# Side-chain recognition between an antibody Fv and a halobacterial output domain

The target is a halobacterial output domain-containing protein from Natronoarchaeum.

Target sequence, possibly a single domain: MSSTALSDESARTVAEKVVDAISDAEGEAATELTPPLYDAIDPEALDAVTESMNSEGTIAFEYCGHEVRVDGDGEISIDG

Starting Fv, with heavy (HC) and light (LC) chains each numbered sequentially: VH: EVQLVQSGAEVKKPGESLKISCKGSGYTFTNYLIGWVRQMPGKGLEWMGIILIDDDITRYSPSFQGQVTISADKSISTAYLQWSSLKASDTAMYYCARINVFSMGFEFWGQGTLVTVSS VL: DIQMTQSPSSLSASVGDRVTITCRASQSYGYRLNWYQQKPGKAPKLLIYAASSLQSGVPSRFSGSGSGTDFTLTISSLQPEDFATYYCQQSSFSSGTFGQGTKVEVK

In silico complex, binder last:
Amino acid sequence: MSSTALSDESARTVAEKVVDAISDAEGEAATELTPPLYDAIDPEALDAVTESMNSEGTIAFEYCGHEVRVDGDGEISIDG
Amino acid sequence: EVQLVQSGAEVKKPGESLKISCKGSGYTFTNYLIGWVRQMPGKGLEWMGIILIDDDITRYSPSFQGQVTISADKSISTAYLQWSSLKASDTAMYYCARINVFSMGFEFWGQGTLVTVSS
Amino acid sequence: DIQMTQSPSSLSASVGDRVTITCRASQSYGYRLNWYQQKPGKAPKLLIYAASSLQSGVPSRFSGSGSGTDFTLTISSLQPEDFATYYCQQSSFSSGTFGQGTKVEVK
Repeated sequence: MSSTALSDESARTVAEKVVDAISDAEGEAATELTPPLYDAIDPEALDAVTESMNSEGTIAFEYCGHEVRVDGDGEISIDG
Repeated sequence: EVQLVQSGAEVKKPGESLKISCKGSGYTFTNYLIGWVRQMPGKGLEWMGIILIDDDITRYSPSFQGQVTISADKSISTAYLQWSSLKASDTAMYYCARINVFSMGFEFWGQGTLVTVSS
Repeated sequence: DIQMTQSPSSLSASVGDRVTITCRASQSYGYRLNWYQQKPGKAPKLLIYAASSLQSGVPSRFSGSGSGTDFTLTISSLQPEDFATYYCQQSSFSSGTFGQGTKVEVK
């Protein structure tokens, strides 16, 4: 267990975590994803929603054919 | 499959209260945002507000702040839009929709609830 | 508050025509703009998200472009089922303003 939402002032943003998780699931570098995350979304909107949630809350969406879930601690699960 | 089923059409008089519903199925209801949209007869779409179901957090368009209440009952996978005192100008079609937080796009829509408010 | 202005308010077109609808936002929001199609008596349907990304199940004759304040929806070759009203929307957690709509009618 390497990081939590509580330590994210020096850690990756939720958007960066989502990109990394999808990159791992696809087996492709983040710059090779189609559509590229940073061309298709404002990562600040995703971060704002997750910062509004209680620590036990969960939000989900679809991206690159995957179901992405983000909890209030900023933990990501894919196709769960 | 994902479905949003709204409550039936309503005919009301000014001053009456009303609560209309939007029931989600085919997905984990608490994991998504629900938004409400008004369409007055012959007019365009108006964003009313949204609810983050799991945390019961709402955001309203300034035009609708204080005019309606958005709420949800997680135990029955249902979101609500509510008026304490209807006006004739509330006559419209009301849609709920599930929102993809990635794009903030309204991906899945209910069939609409027609509300008619007349003397 | 955000204002979204579509042009034109209506247009007449024939099957096979290239149709272009524009949307102007009062403030720059990068690529955060969605396009919807609505047919009479039906709920709207999402076509384009994030300015240019095609929603699943939407025909490739629909495309979106633009950024900042000026956005365009293009139908490369209009089909009979494309006669409808089209709306743009600026989307965020705190605001989701729709344009006033553009009605595409049979010529």

Every structure and binding outcome here comes from prediction, not measurement.

## 1. HC Asn31, HC Asp54 and LC Arg32

Mutating HC asparagine 31 to histidine, HC aspartate 54 to leucine and LC arginine 32 to lysine is predicted to leave binding about the same. HC His31 keeps the backbone hydrogen bond to target Ala60, but HC Leu54 loses a bond to target Thr58, and LC Lys32 loses the salt bridge to target Asp42. A new backbone bond between that aspartate and HC Phe102 may compensate. The starting design remains the parent sequence.

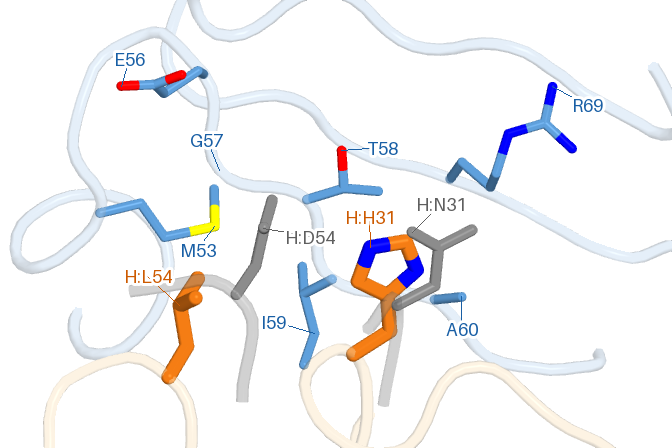
HC asparagine 31 to histidine and aspartate 54 to leucine near target Gly57, Thr58 and Ala60, with old side chains gray, new ones orange and target residues blue. Throughout, dashed lines are the polar contacts of just the one model drawn; only those that persist from model to model count as bonds in the text.

## 2. HC Ser103

With HC serine 103 changed to isoleucine, the predicted interface becomes far stronger. Serine has no steady partner in this CDR-H3 position, whereas isoleucine rests against target Tyr63. Its neighbors also gain contacts, HC Val101 with target Ala45 and HC Phe102 with target Val18 and Leu46. The added nonpolar burial appears to outweigh the loss of hydrogen bonds to target Thr58 and Glu67. This mutation is carried forward.

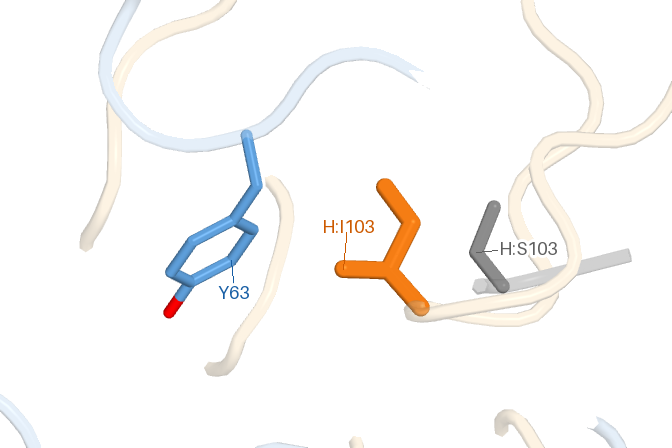
HC serine 103 to isoleucine beside target Tyr63.

## 3. HC Asp55, LC Tyr31 and LC Phe93

Predicted affinity for the variant combining HC aspartate 55 to asparagine, LC tyrosine 31 to isoleucine and LC phenylalanine 93 to tyrosine stays about level. LC Tyr93 preserves the ring's contacts with target Ala45, Ala48 and Val49. LC Ile31 gives up target Pro36 and a backbone bond to Asp39, while HC Asn55 trades contact with target Met53 for a bond to the Ser52 backbone. The parent sequence stands.

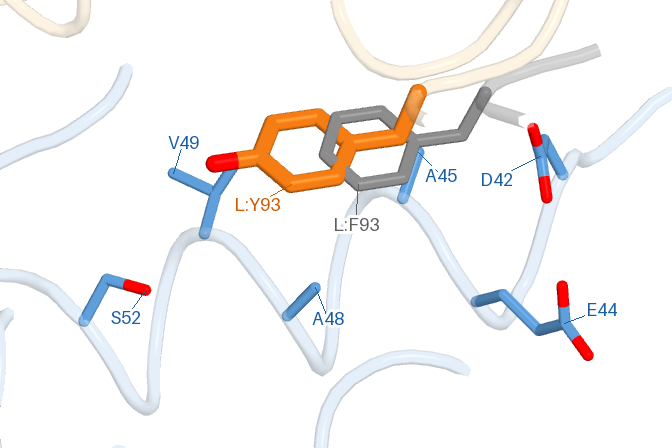
LC phenylalanine 93 to tyrosine beside target Ala45, Ala48 and Val49.

## 4. HC Phe102

The mutation is HC phenylalanine 102 to leucine, and the modelled hold on the target is looser. The ring occupies a hydrophobic pocket of target Val18, Val19, Ile22, Leu37, Ile41, Leu46, Phe61 and Tyr63. Of these, leucine reaches only Ile41, Phe61 and Tyr63. Poorer filling probably costs more than a new backbone bond to target Asp42 repays. Phenylalanine stays.

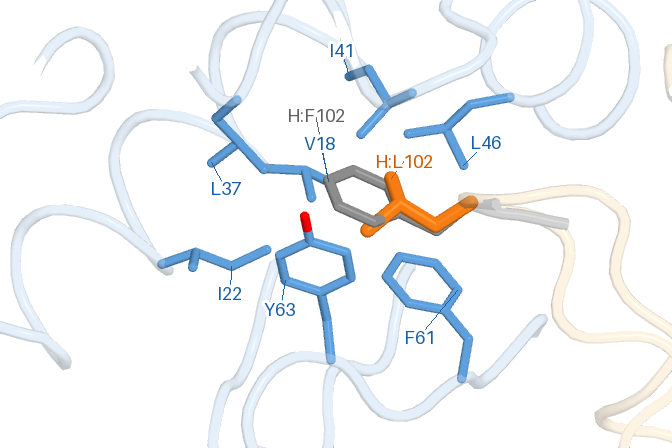
HC phenylalanine 102 to leucine among target Val18, Ile41, Phe61 and Tyr63.

## 5. HC Asn31

After mutation of HC asparagine 31 to phenylalanine, the computed complex holds much as before. Both residues touch target Thr58 and form a backbone bond with Ala60, an interaction that needs no particular side chain. The ring adds packing against that alanine without evident benefit and is not kept.

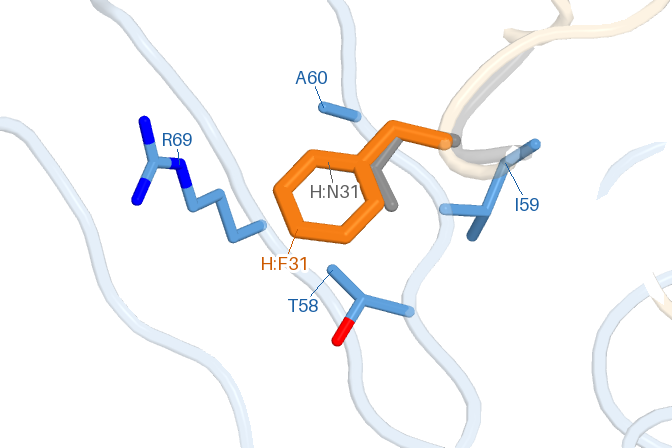
HC asparagine 31 to phenylalanine near target Thr58 and Ala60.

## 6. HC Asp56, LC Tyr31 and LC Phe93

Mutating HC aspartate 56 to serine, LC tyrosine 31 to asparagine and LC phenylalanine 93 to leucine is predicted to lower binding sharply. HC position 56 has no stable contact either way, and LC Leu93 retains its helix packing but loses a backbone bond to target Asp42. LC Asn31 abandons the tyrosine's contacts with target Pro35, Pro36 and Asp39, a likely cause, though not isolated here. The variant is set aside.

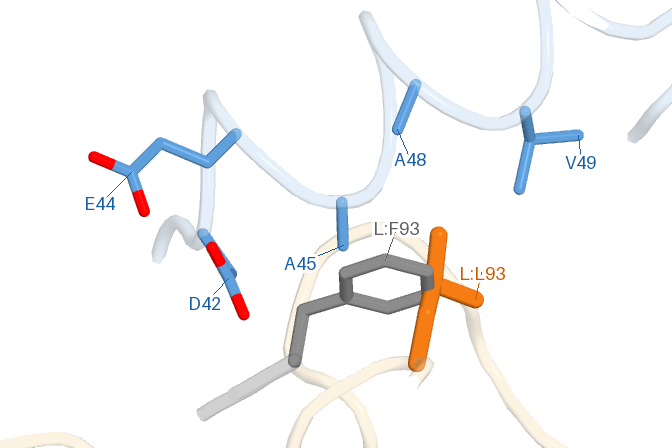
LC phenylalanine 93 to leucine near target Asp42, Ala45 and Val49.

## 7. HC Asn31, HC Phe102 and LC Arg32

Under the mutations HC asparagine 31 to glutamine, HC phenylalanine 102 to glycine and LC arginine 32 to alanine, the predicted interface becomes weaker. Glycine empties the hydrophobic pocket, and alanine removes the salt bridge to target Asp42. These losses presumably exceed gains such as the hydrogen bond from HC Gln31 to target Arg69. The parent sequence is retained.

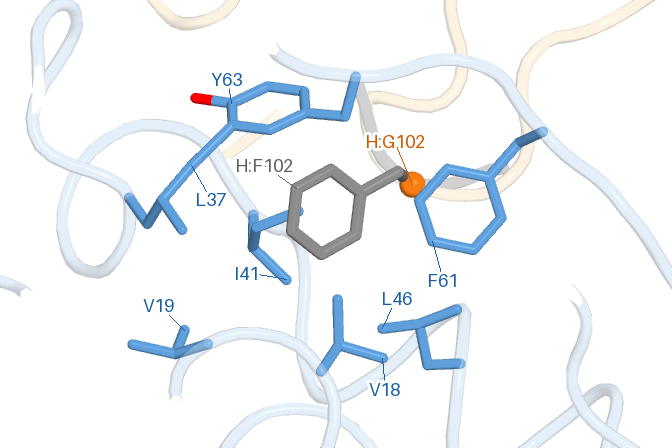
HC phenylalanine 102 to glycine among target Leu37, Ile41, Phe61 and Tyr63.

## 8. HC Leu52

Predicted affinity for the HC leucine 52 to phenylalanine variant is essentially unchanged. Leucine in this CDR-H2 position touches target Val49, and the ring extends to Met53 and Ile59 as well. The contacts do not explain why broader packing brings no gain. Leucine remains in the parent sequence.

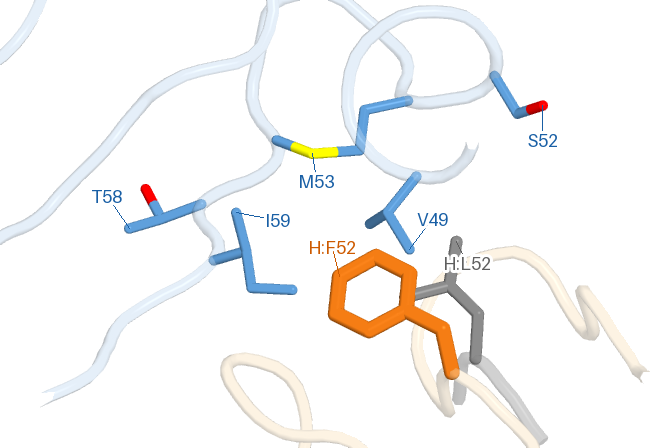
HC leucine 52 to phenylalanine beside target Val49, Met53 and Ile59.

## 9. HC Tyr32 and HC Asn100

The mutations are HC tyrosine 32 to leucine and HC asparagine 100 to phenylalanine, and the predicted hold is far looser. In the parent sequence, the tyrosine lies against target Ala60 and the asparagine hydrogen-bonds to the target backbone at Glu62. A phenyl ring cannot supply such a bond, but the variant cannot be placed reliably, so the cause is uncertain. Neither mutation is kept.

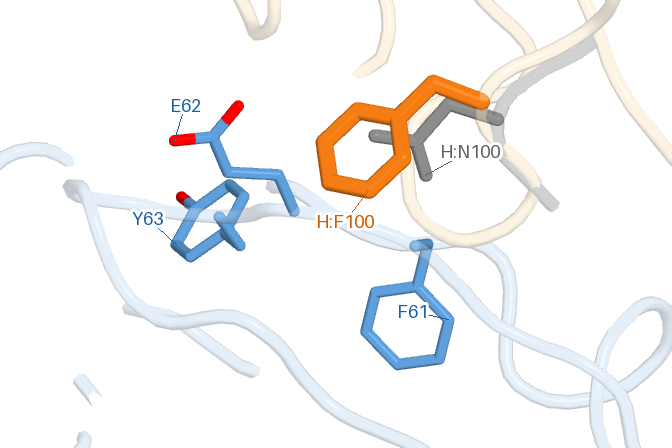
HC asparagine 100 to phenylalanine, overlaid on the parent pose near target Phe61, Glu62 and Tyr63.

## 10. HC Asp55 and HC Val101

On mutation of HC aspartate 55 to glutamine and HC valine 101 to leucine, the modelled complex weakens. Glutamine keeps contact with target Met53 and adds hydrogen bonds to Asn54. Valine spans the target's helix (Ala45, Leu46) and strand (Ile59, Phe61), whereas leucine gains target Val49 but loses the strand. This suggests that the compact, β-branched valine fits better. The parent sequence stands.

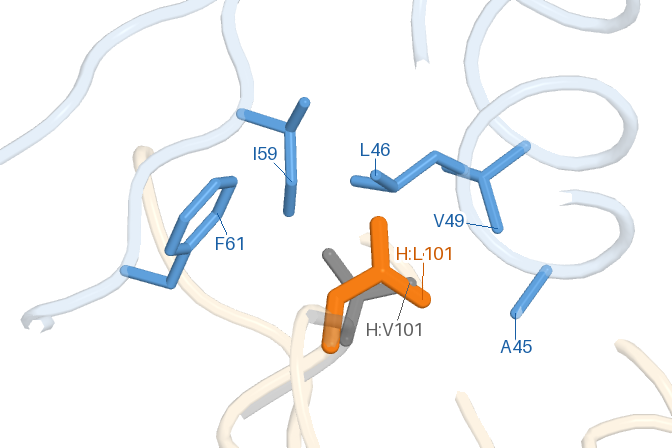
HC valine 101 to leucine among target Leu46, Val49, Ile59 and Phe61.

## 11. HC Leu52

Mutating HC leucine 52 to arginine is expected to lower binding greatly. Leucine meets target Val49 on a nonpolar patch, where burying a charge would plausibly be costly. No trustworthy pose emerges to confirm this, and the mutation is dropped.

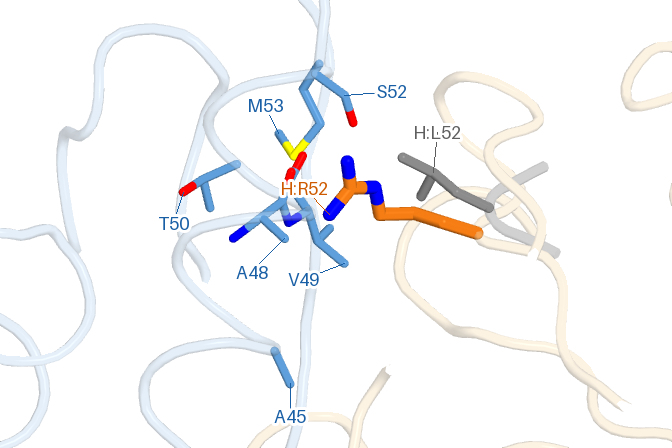
HC leucine 52 to arginine, overlaid on the parent pose near target Val49 and Met53.

## 12. HC Ile57, LC Ser53 and LC Phe93

Under the mutations HC isoleucine 57 to phenylalanine, LC serine 53 to threonine and LC phenylalanine 93 to leucine, the computed interface becomes stronger. HC Phe57 keeps target Ser52 and adds Ala48 and Val49, the same helix residues that LC Leu93 releases. LC Thr53 only grazes the target, and HC Leu52 loses target Val49 while gaining Met53. The heavy-chain ring may cover this helix better, although no mutation can be credited alone. All three enter the parent sequence.

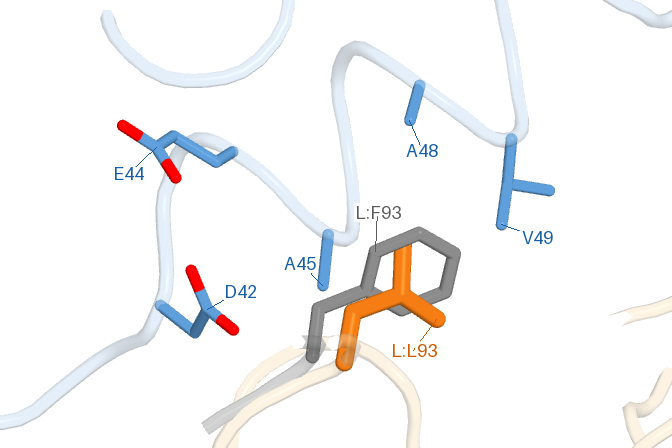
LC phenylalanine 93 to leucine beside target Ala45, Ala48 and Val49.

## 13. HC Leu52 and LC Ser91

Predicted affinity for the variant pairing HC leucine 52 to phenylalanine with LC serine 91 to glycine goes up. The ring adds target Val49 to existing contacts with Met53 and Ile59. LC position 91 scarcely meets target Asp42 in either form, but HC Met104 now packs there, and HC Asp55 bonds to target Ser52. Since HC Phe52 alone is neutral in variant 8, the gain may depend on the glycine or on the altered surroundings. Both mutations are carried forward.

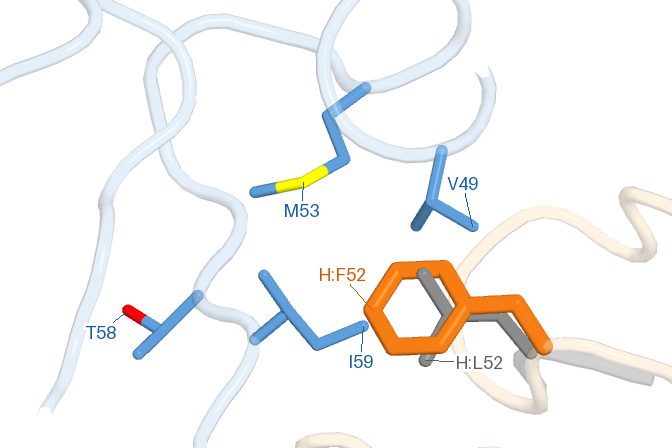
HC leucine 52 to phenylalanine among target Val49, Met53 and Ile59.

## 14. HC Thr28

The mutation is HC threonine 28 to serine, and the predicted hold is neither noticeably tighter nor looser. Neither residue engages the target steadily from this CDR-H1 position, so the lost methyl group probably matters little. Threonine stays.

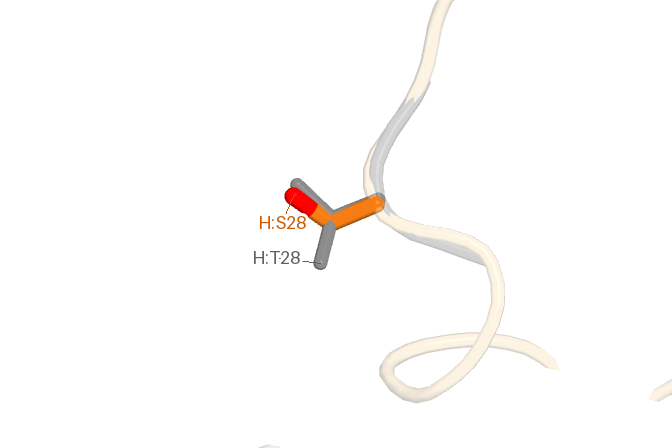
HC threonine 28 to serine, with no target residue near enough to draw.

## 15. HC Phe52, HC Val101 and HC Met104

With the HC mutations phenylalanine 52 to glutamate, valine 101 to phenylalanine and methionine 104 to tryptophan, the modelled complex weakens severely. A charge replaces the ring on the target's Val49 patch, and bulky rings replace residues fitted against target Ala45 and its neighbors. Charge burial and crowding are both plausible, but the variant's pose is too uncertain to tell. None is retained.

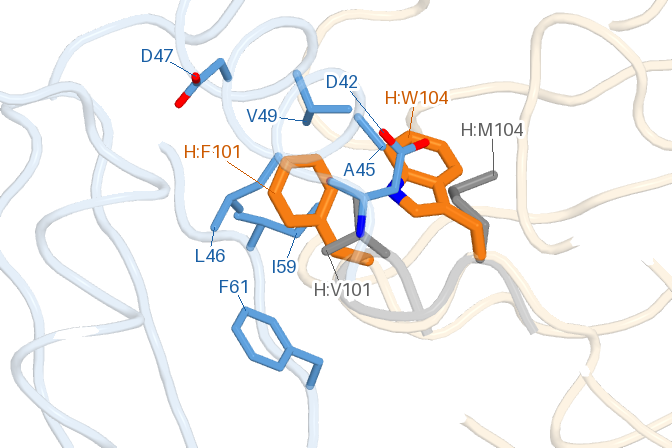
HC valine 101 to phenylalanine and methionine 104 to tryptophan, overlaid on the parent pose near target Asp42, Ala45 and Phe61.

## 16. HC Asp55

Mutating HC aspartate 55 to asparagine is predicted to leave binding intact. The amide still hydrogen-bonds to target Ser52, and it bonds to that residue's backbone in place of the Met53 backbone. The negative charge therefore seems dispensable. The parent sequence keeps aspartate.

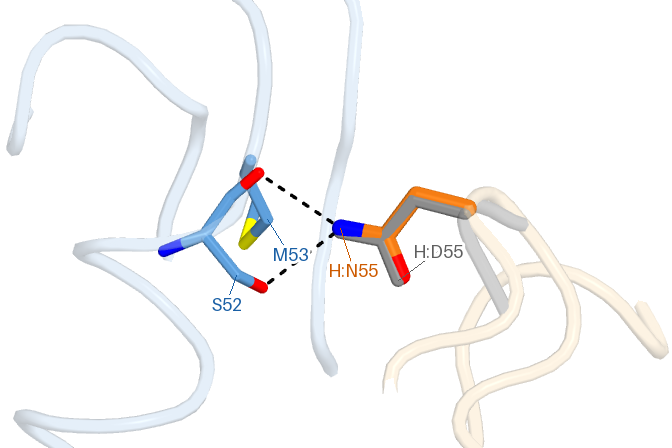
HC aspartate 55 to asparagine beside target Ser52 and Met53.

## 17. HC Val101, LC Tyr31 and LC Leu93

Under the mutations HC valine 101 to glycine, LC tyrosine 31 to phenylalanine and LC leucine 93 to isoleucine, the predicted interface becomes far weaker. Both LC replacements preserve their contacts, and the isoleucine adds target Glu44. Glycine, however, merely brushes target Ala45 and Leu46 and loses Ile59 and Phe61, making a cavity the likeliest explanation. The variant is set aside.

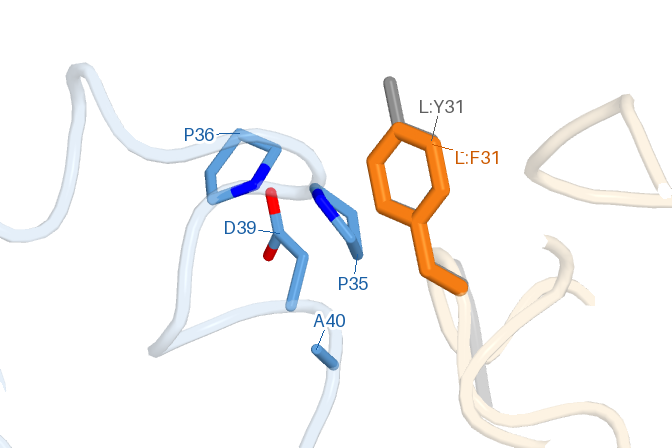
LC tyrosine 31 to phenylalanine beside target Pro35, Pro36, Asp39 and Ala40.

## 18. HC Asp55 and HC Phe102

Predicted affinity for the variant joining HC aspartate 55 to asparagine with HC phenylalanine 102 to leucine stays about the same. Asparagine again bonds to target Ser52. Leucine keeps target Ile41, Phe61 and Tyr63 but loses the rest of the pocket. The contacts do not explain the contrast with variant 4, though the improved interface elsewhere may cushion the loss. The parent sequence is unchanged.

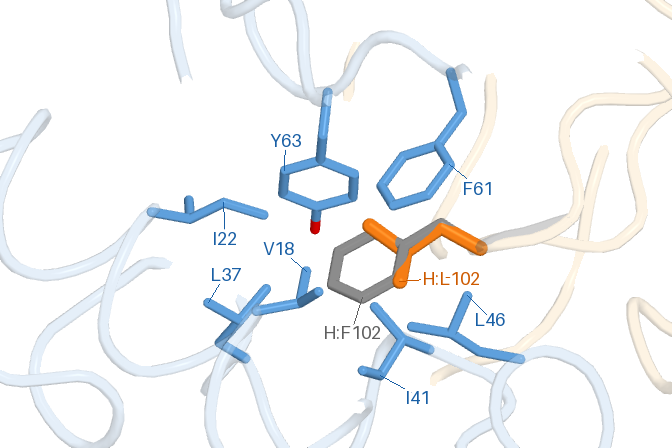
HC phenylalanine 102 to leucine among target Ile22, Ile41, Phe61 and Tyr63.

## What the target wants from a binder

The best design, predicted to bind far better than the start, carries HC Phe52, Phe57 and Ile103 with LC Thr53, Gly91 and Leu93.

Final sequence: VH: EVQLVQSGAEVKKPGESLKISCKGSGYTFTNYLIGWVRQMPGKGLEWMGIIFIDDDFTRYSPSFQGQVTISADKSISTAYLQWSSLKASDTAMYYCARINVFIMGFEFWGQGTLVTVSS VL: DIQMTQSPSSLSASVGDRVTITCRASQSYGYRLNWYQQKPGKAPKLLIYAASTLQSGVPSRFSGSGSGTDFTLTISSLQPEDFATYYCQQGSLSSGTFGQGTKVEVK

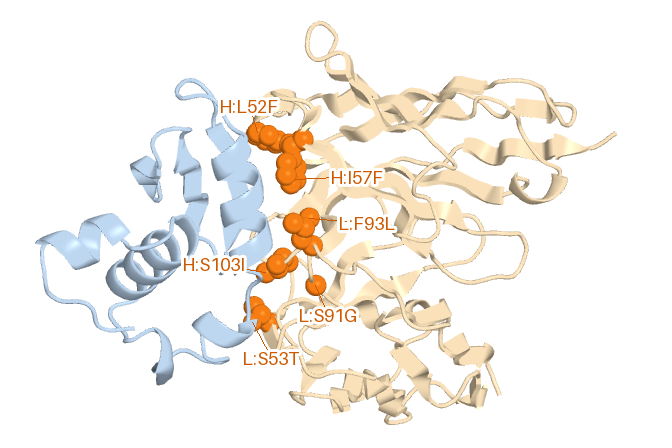
The final complex, with the target pale blue, the binder pale orange and mutated side chains as orange spheres.

The predictions favor a hydrophobic CDR-H3. Compact HC Val101 bridges the target's helix and strand, and HC Phe102 fills the adjoining pocket, with leucine tolerated in only one of two backgrounds. HC Ile103, against target Tyr63, gives the only gain traceable to a single mutation.

Around this core, they favor aromatic rings at HC 52 and 57 over target Val49, in company with smaller residues at LC 91 and 93, and a ring at LC 31 against target Pro35 and Pro36. The best design also keeps HC Asn100 bonded to the target backbone and LC Arg32 paired with target Asp42, though neither is tested alone. HC positions 28, 31 and 55 accept some substitution.

The changes to avoid, judging partly from combined mutations, are charge at HC 52, glycine or larger side chains at HC 101, glycine at HC 102, asparagine at LC 31, and nonpolar replacement of HC Tyr32 and Asn100 together.